The target was the cold shock-like protein CspD.

Target sequence: MASGTVKWFNNAKGFGFICPDQGGEDVFAHYSTIEMEGYRTLKAGQPVQFEVEQGPKGMHASAISPTK

Starting binder sequence: SNLSEDEIQELLDRLLDIAMEMLEKDMQKVKDKKRYLREEKGMSDKEIIKELEDDMEKIKNKAKEILKDEPNKDAVDLVAKWIYNYFWWELFN

Modelled complex:
Amino acid sequence: MASGTVKWFNNAKGFGFICPDQGGEDVFAHYSTIEMEGYRTLKAGQPVQFEVEQGPKGMHASAISPTK
Amino acid sequence: SNLSEDEIQELLDRLLDIAMEMLEKDMQKVKDKKRYLREEKGMSDKEIIKELEDDMEKIKNKAKEILKDEPNKDAVDLVAKWIYNYFWWELFN
């Protein structure tokens, strides 16, 4: 379980990037991995929790959820 | 000269839209090559990733070329890196 802040998210394209709290490269986030009620969307500056998965070229976020 | 947070987000959205639209045919060629490598050559994911690395670097560089007139070079570099990462994800998902 990692935490971070959404750096950018495009609702029309369904993806964005998270800046991890612990530093490192931006983590790719696809809308299909967002776990929330209602619209699956994120906003720049939004704090999130997420799991990290190994992708073909770098890490992907999964099980993304807003934090309180 | 100084952009607000909303103006920066709008710039990034616009640059990404422009570059992804103009890269549509280039990305389709990579998708077709991946299919060929998988279906005709029987390659594993790991082997396909190796075979496509140069193609994907060319896409990233073309994104920068498409956006060369944008004065905010940090935004151009960021958008090119974002497109590169998204296209890699799309190839295997």

All structures and outcomes described here were computed, and none was measured.

## Candidate 1: position 13

The first candidate had alanine in place of Asp13, a residue in the binder's first helix that hydrogen-bonded to the target's Trp8 and Asn10. The predicted effect on binding was strongly unfavorable. The variant could not be placed on the target with confidence, so the loss of those bonds, which alanine's side chain cannot make, was only a plausible cause.

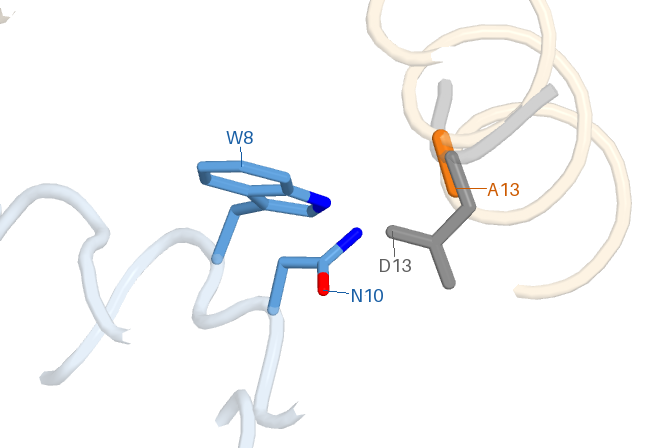
Alanine in place of Asp13 near the target's Trp8 and Asn10, with the old side chain gray, the new one orange and target residues blue. Only one of the repeated predictions is pictured each time, with dashes for its possible hydrogen bonds; only those that persist from model to model count as bonds in the text.

## Candidate 2: position 16

Proline went in place of Leu16, which lay against the target's Trp8, Lys13 and Phe15. This variant was predicted to be a worse binder than the incumbent, still the starting design. Proline reached only Trp8, and the binder's Asp13 lost its bond to the target's Asn10. Lacking a backbone amide hydrogen, proline probably also disturbed the helix.

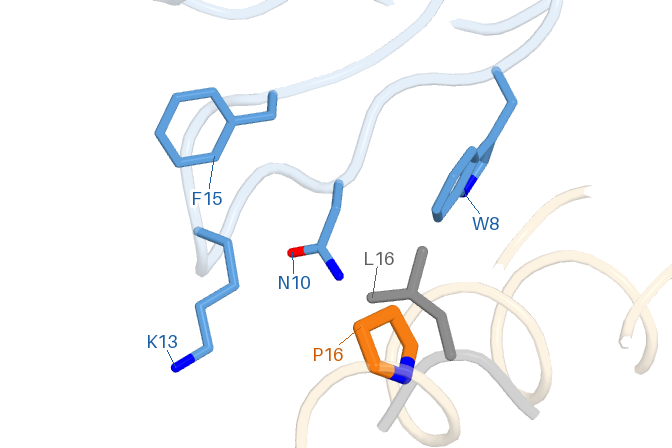
Proline in place of Leu16, with the target's Trp8, Asn10, Lys13 and Phe15.

## Candidate 3: positions 13 and 82

Alanine in place of Asp13 was paired with tyrosine in place of Trp82, a third-helix residue touching the target's Lys7, Trp8 and Phe17. Following these replacements, predicted binding was reduced. Ala13 only grazed the target's Asn10, while Tyr82 kept Trp8 and Phe17. Given the first candidate, the missing aspartate bonds could have accounted for the decline.

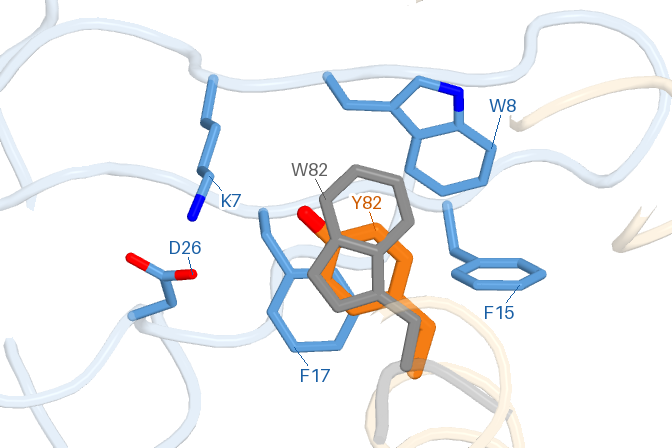
Tyrosine in place of Trp82, near the target's Lys7, Trp8 and Phe17.

## Candidate 4: position 12

Arginine went in place of Leu12, which rested on the target's Trp8. For this replacement, computed binding was higher, and the variant became the incumbent. Arginine touched the same residue, so no new partner explained the gain. Its long chain and positive tip may have suited the electron-rich indole ring better.

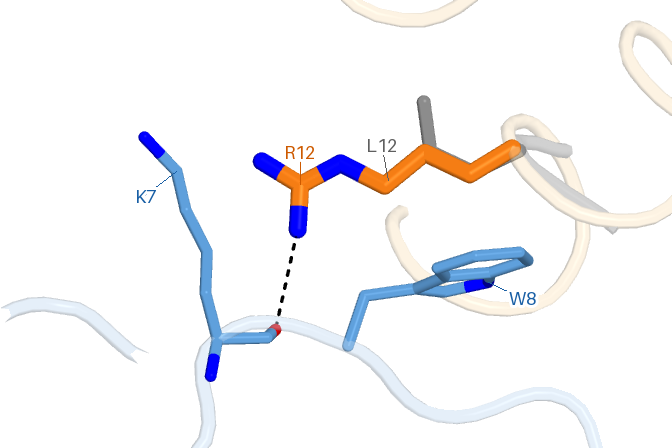
Arginine in place of Leu12, beside the target's Lys7 and Trp8.

## Candidate 5: position 85

This candidate put arginine in place of Asn85, which met the target's Phe17 from the third helix. The variant was expected to bind far better, and Arg85 was carried forward with Arg12. Arg85 kept Phe17, extended to the target's Phe28, Lys57 and Gly58, and hydrogen-bonded to the backbone of Lys57 and Met59. Its length likely let it lie along the aromatic rings and still reach backbone carbonyls beyond asparagine's range.

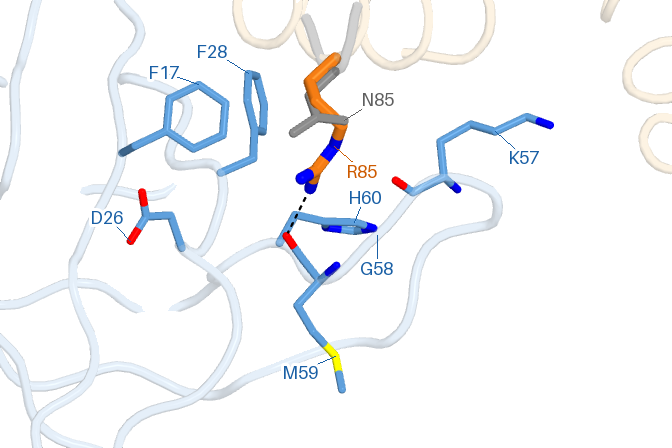
Arginine in place of Asn85, among the target's Phe17, Phe28, Lys57, Gly58 and Met59.

## Candidate 6: positions 49 and 86

Valine went in place of Ile49, a second-helix contact for the target's Pro56, and glutamate in place of Tyr86, which lay on the target's Phe15 and Phe28. The computed verdict on binding was strongly unfavorable. Both positions kept their partners, but the binder's Arg12 left the target's Trp8. A negative charge against nonpolar rings was the likelier problem, although neither replacement was tried alone.

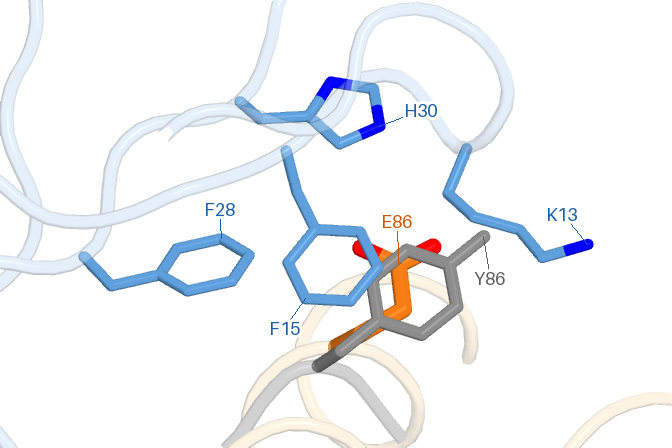
Glutamate in place of Tyr86, facing the target's Phe15 and Phe28.

## Candidate 7: positions 13 and 85

Threonine in place of Asp13 came with tryptophan in place of Arg85. The aspartate had bonded to the target's Trp8 and Asn10, and the arginine to the backbone of its Lys57 and Met59. The variant was modelled as a worse binder than the incumbent. Thr13 bonded only to Trp8, and Trp85 touched the target's Phe17 and Lys57 without the backbone bonds. Either loss could have been responsible.

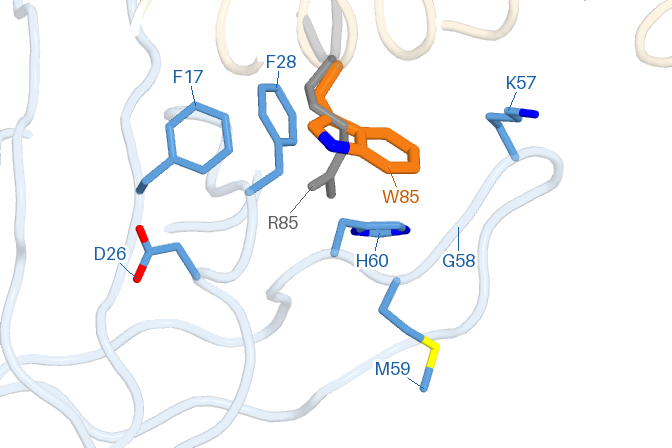
Tryptophan in place of Arg85, near the target's Phe17, Lys57 and Met59.

## Candidate 8: position 21

Lysine went in place of Glu21, a first-helix residue with no lasting contact with the target. Following the replacement, predicted binding was essentially unaltered, and the incumbent stayed. Lysine found no partner either, which probably explained why reversing the charge mattered so little.

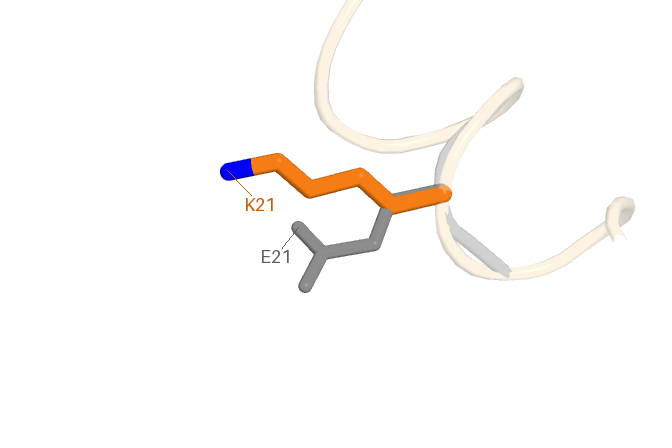
Lysine in place of Glu21, with no target residue close enough to show.

## Candidate 9: position 89

Glutamine went in place of Trp89, which covered the target's Phe28 and His30 from the third helix. For this replacement, computed binding was much lower. Glutamine kept Phe28 and hydrogen-bonded to the target's His60, but lost His30, and the binder's Arg12 came away from the target's Trp8. The new bond apparently could not make up for a broad aromatic face.

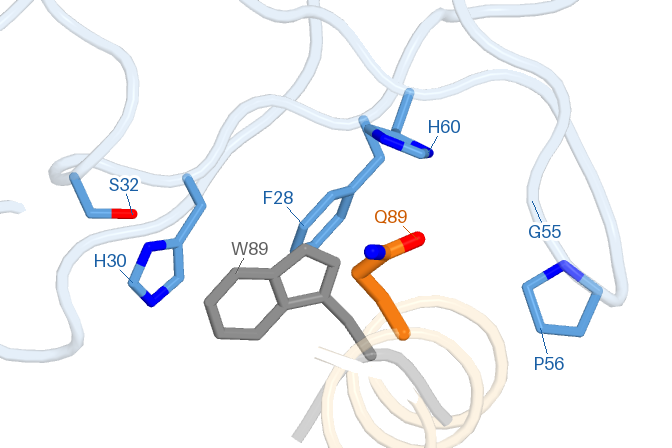
Glutamine in place of Trp89, with the target's Phe28, His30 and His60.

## Candidate 10: position 12

This candidate had valine in place of Arg12, which leaned on the target's Trp8. It was expected to bind far worse. Valine still touched Trp8, while the binder's Leu16 lost the target's Lys13. Since leucine had also trailed arginine, length or positive charge seemed to matter more than mere contact. Valine's low helix propensity may have added to the cost.

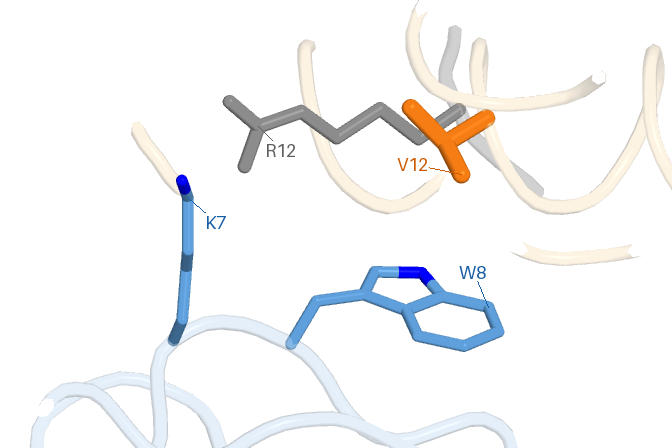
Valine in place of Arg12, beside the target's Lys7 and Trp8.

## Candidate 11: position 20

Glutamate went in place of Met20, a first-helix residue lying along the target's Lys13. The predicted effect on binding was strongly unfavorable, even though glutamate formed a salt bridge with that lysine. The binder's Asp17 already paired with it, so another acid may have added little while crowding like charges and removing nonpolar surface.

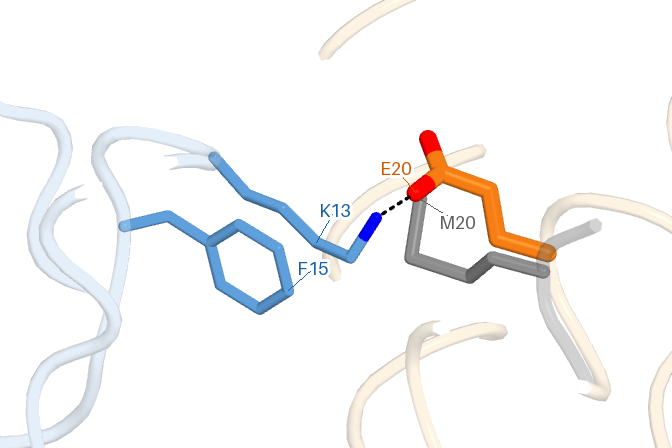
Glutamate in place of Met20, near the target's Lys13 and Phe15.

## Candidate 12: positions 8 and 82

Leucine went in place of Ile8, which had no consistent target contact, and methionine in place of Trp82, which then touched the target's Trp8 and Phe17. The variant was modelled as about as good a binder as the incumbent, and neither replacement was kept. Met82 held both partners and added the target's Phe15, Gly16 and Phe28. A flexible nonpolar chain could apparently stand in for the ring, at least alongside Leu8.

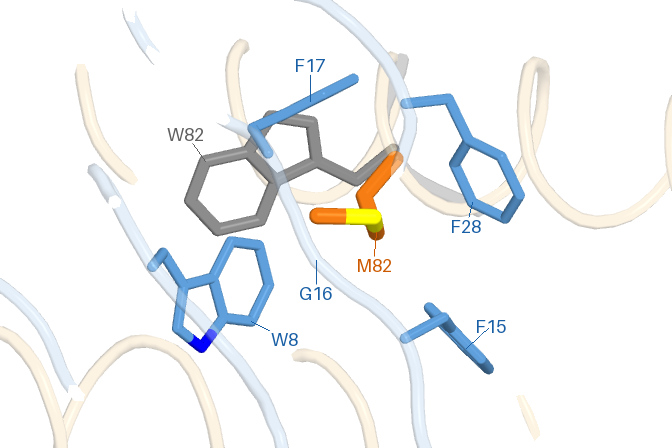
Methionine in place of Trp82, among the target's Trp8, Phe15, Gly16, Phe17 and Phe28.

## Candidate 13: position 86

Phenylalanine went in place of Tyr86, which sat against the target's Phe15 and Phe28. With the hydroxyl removed, predicted binding was reduced. The ring kept both partners and reached the target's His30, but the binder's Arg12 lost the target's Trp8. Tyr86 had shown no hydrogen bond to the target, so the hydroxyl's role remained unclear.

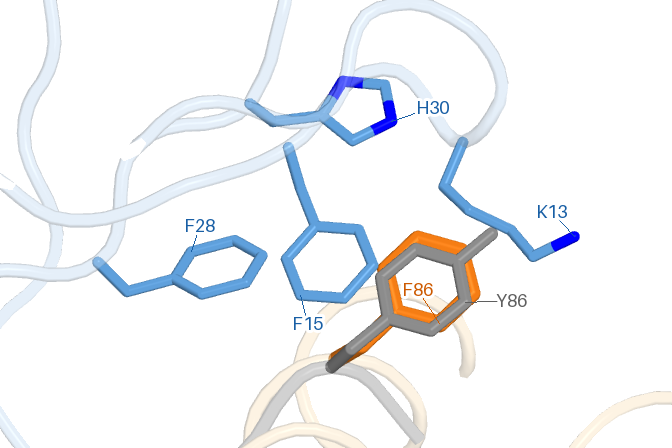
Phenylalanine in place of Tyr86, with the target's Phe15, Phe28 and His30.

## Candidate 14: positions 16 and 82

Valine in place of Leu16 came with phenylalanine in place of Trp82. The leucine had touched the target's Trp8, Lys13 and Phe15, and the tryptophan its Trp8 and Phe17. For this pair, computed binding was lower. Val16 kept only Trp8, while Phe82 added the target's Asn10, Lys13 and Phe15. The salt bridge from the binder's Asp17 to Lys13 disappeared, a possible cause that could not be assigned to either replacement.

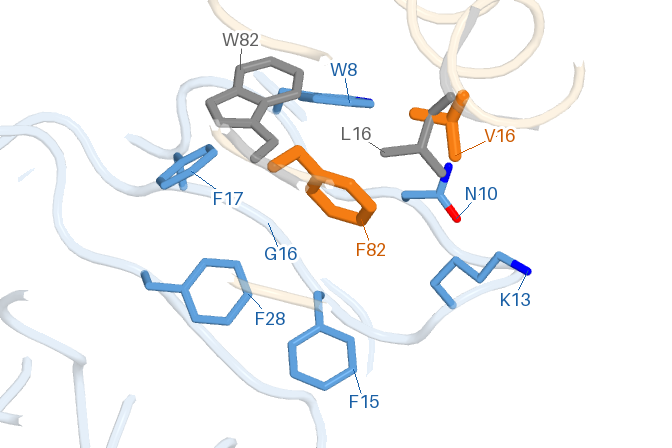
Valine in place of Leu16 and phenylalanine in place of Trp82, near the target's Trp8, Lys13, Phe15 and Phe17.

## Candidate 15: position 86

Leucine went in place of Tyr86, over the target's Phe15 and Phe28. This variant was expected to bind worse. Leucine met both rings, but the binder's Arg12 again parted from the target's Trp8. That happened in every candidate lacking Tyr86, suggesting that tyrosine helped set how the whole binder sat.

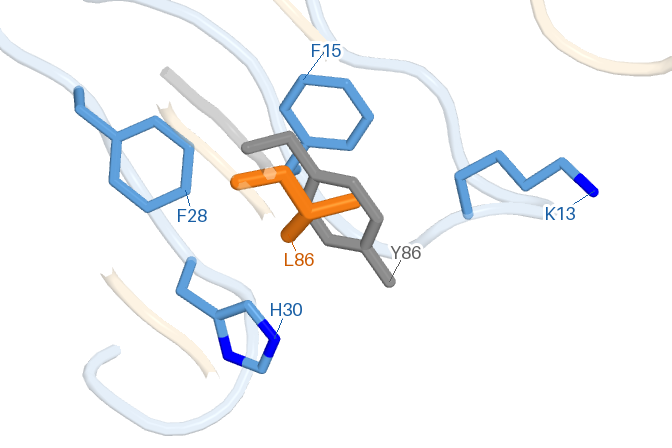
Leucine in place of Tyr86, facing the target's Phe15 and Phe28.

## Candidate 16: positions 16 and 87

Valine went in place of Leu16, which contacted the target's Trp8, Lys13 and Phe15, and tyrosine in place of Phe87, which had no stable target contact. The predicted effect on binding was favorable, and both replacements were kept. Val16 retained Trp8 and Lys13, the binder's Met20 picked up Phe15, and its Trp82 regained the target's Lys7. Tyr87 stayed off the interface. A small repacking may have helped, but neither replacement was isolated, and Val16 had also appeared in a candidate that fared worse.

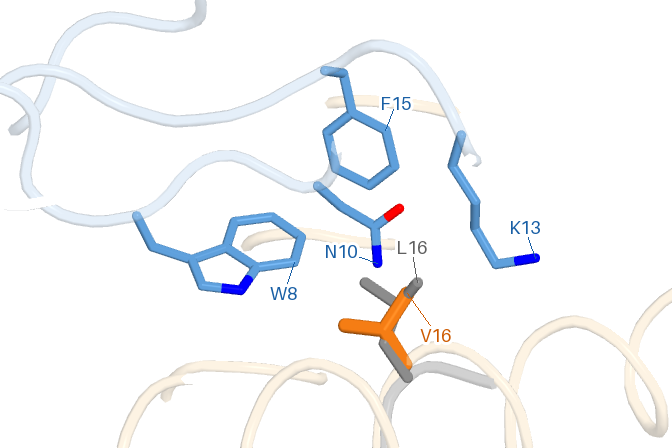
Valine in place of Leu16, with the target's Trp8, Asn10, Lys13 and Phe15.

## The resulting design

Candidate 16 was the best overall and was predicted to bind far better than the starting design. It carried Arg12, Val16, Arg85 and Tyr87, and its interface was modelled with confidence.

Final binder sequence: SNLSEDEIQELRDRLVDIAMEMLEKDMQKVKDKKRYLREEKGMSDKEIIKELEDDMEKIKNKAKEILKDEPNKDAVDLVAKWIYRYYWWELFN

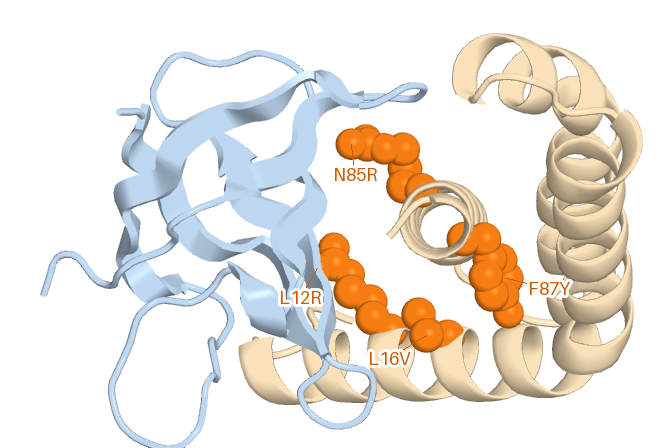
The whole final complex, with the target pale blue, the binder pale orange and side chains that differ from the start as orange spheres.

The predictions favored a binder that covered the aromatic face of the target's strands (Trp8, Phe15, Phe17, Phe28 and His30) and made hydrogen bonds around its edge. On the binder's third helix, that meant arginine at 85 to reach the target's backbone, tyrosine at 86 and a broad tryptophan ring at 89. Position 82 appeared to accept tryptophan or methionine. On the first helix, they favored a long, positive arginine at 12, a hydrogen-bonding aspartate at 13, and nonpolar side chains at 16 and 20. Val16 was supported only together with Tyr87. The binder's Asp17 and Glu53 formed salt bridges with the target's Lys13 and Lys57, but were never varied.

The predictions argued against valine at 12, alanine at 13, proline at 16, glutamate at 20 and glutamine at 89. At 86 they disfavored phenylalanine, leucine and probably glutamate. A new salt bridge or hydrogen bond did not pay for the nonpolar side chain it displaced at either 20 or 89.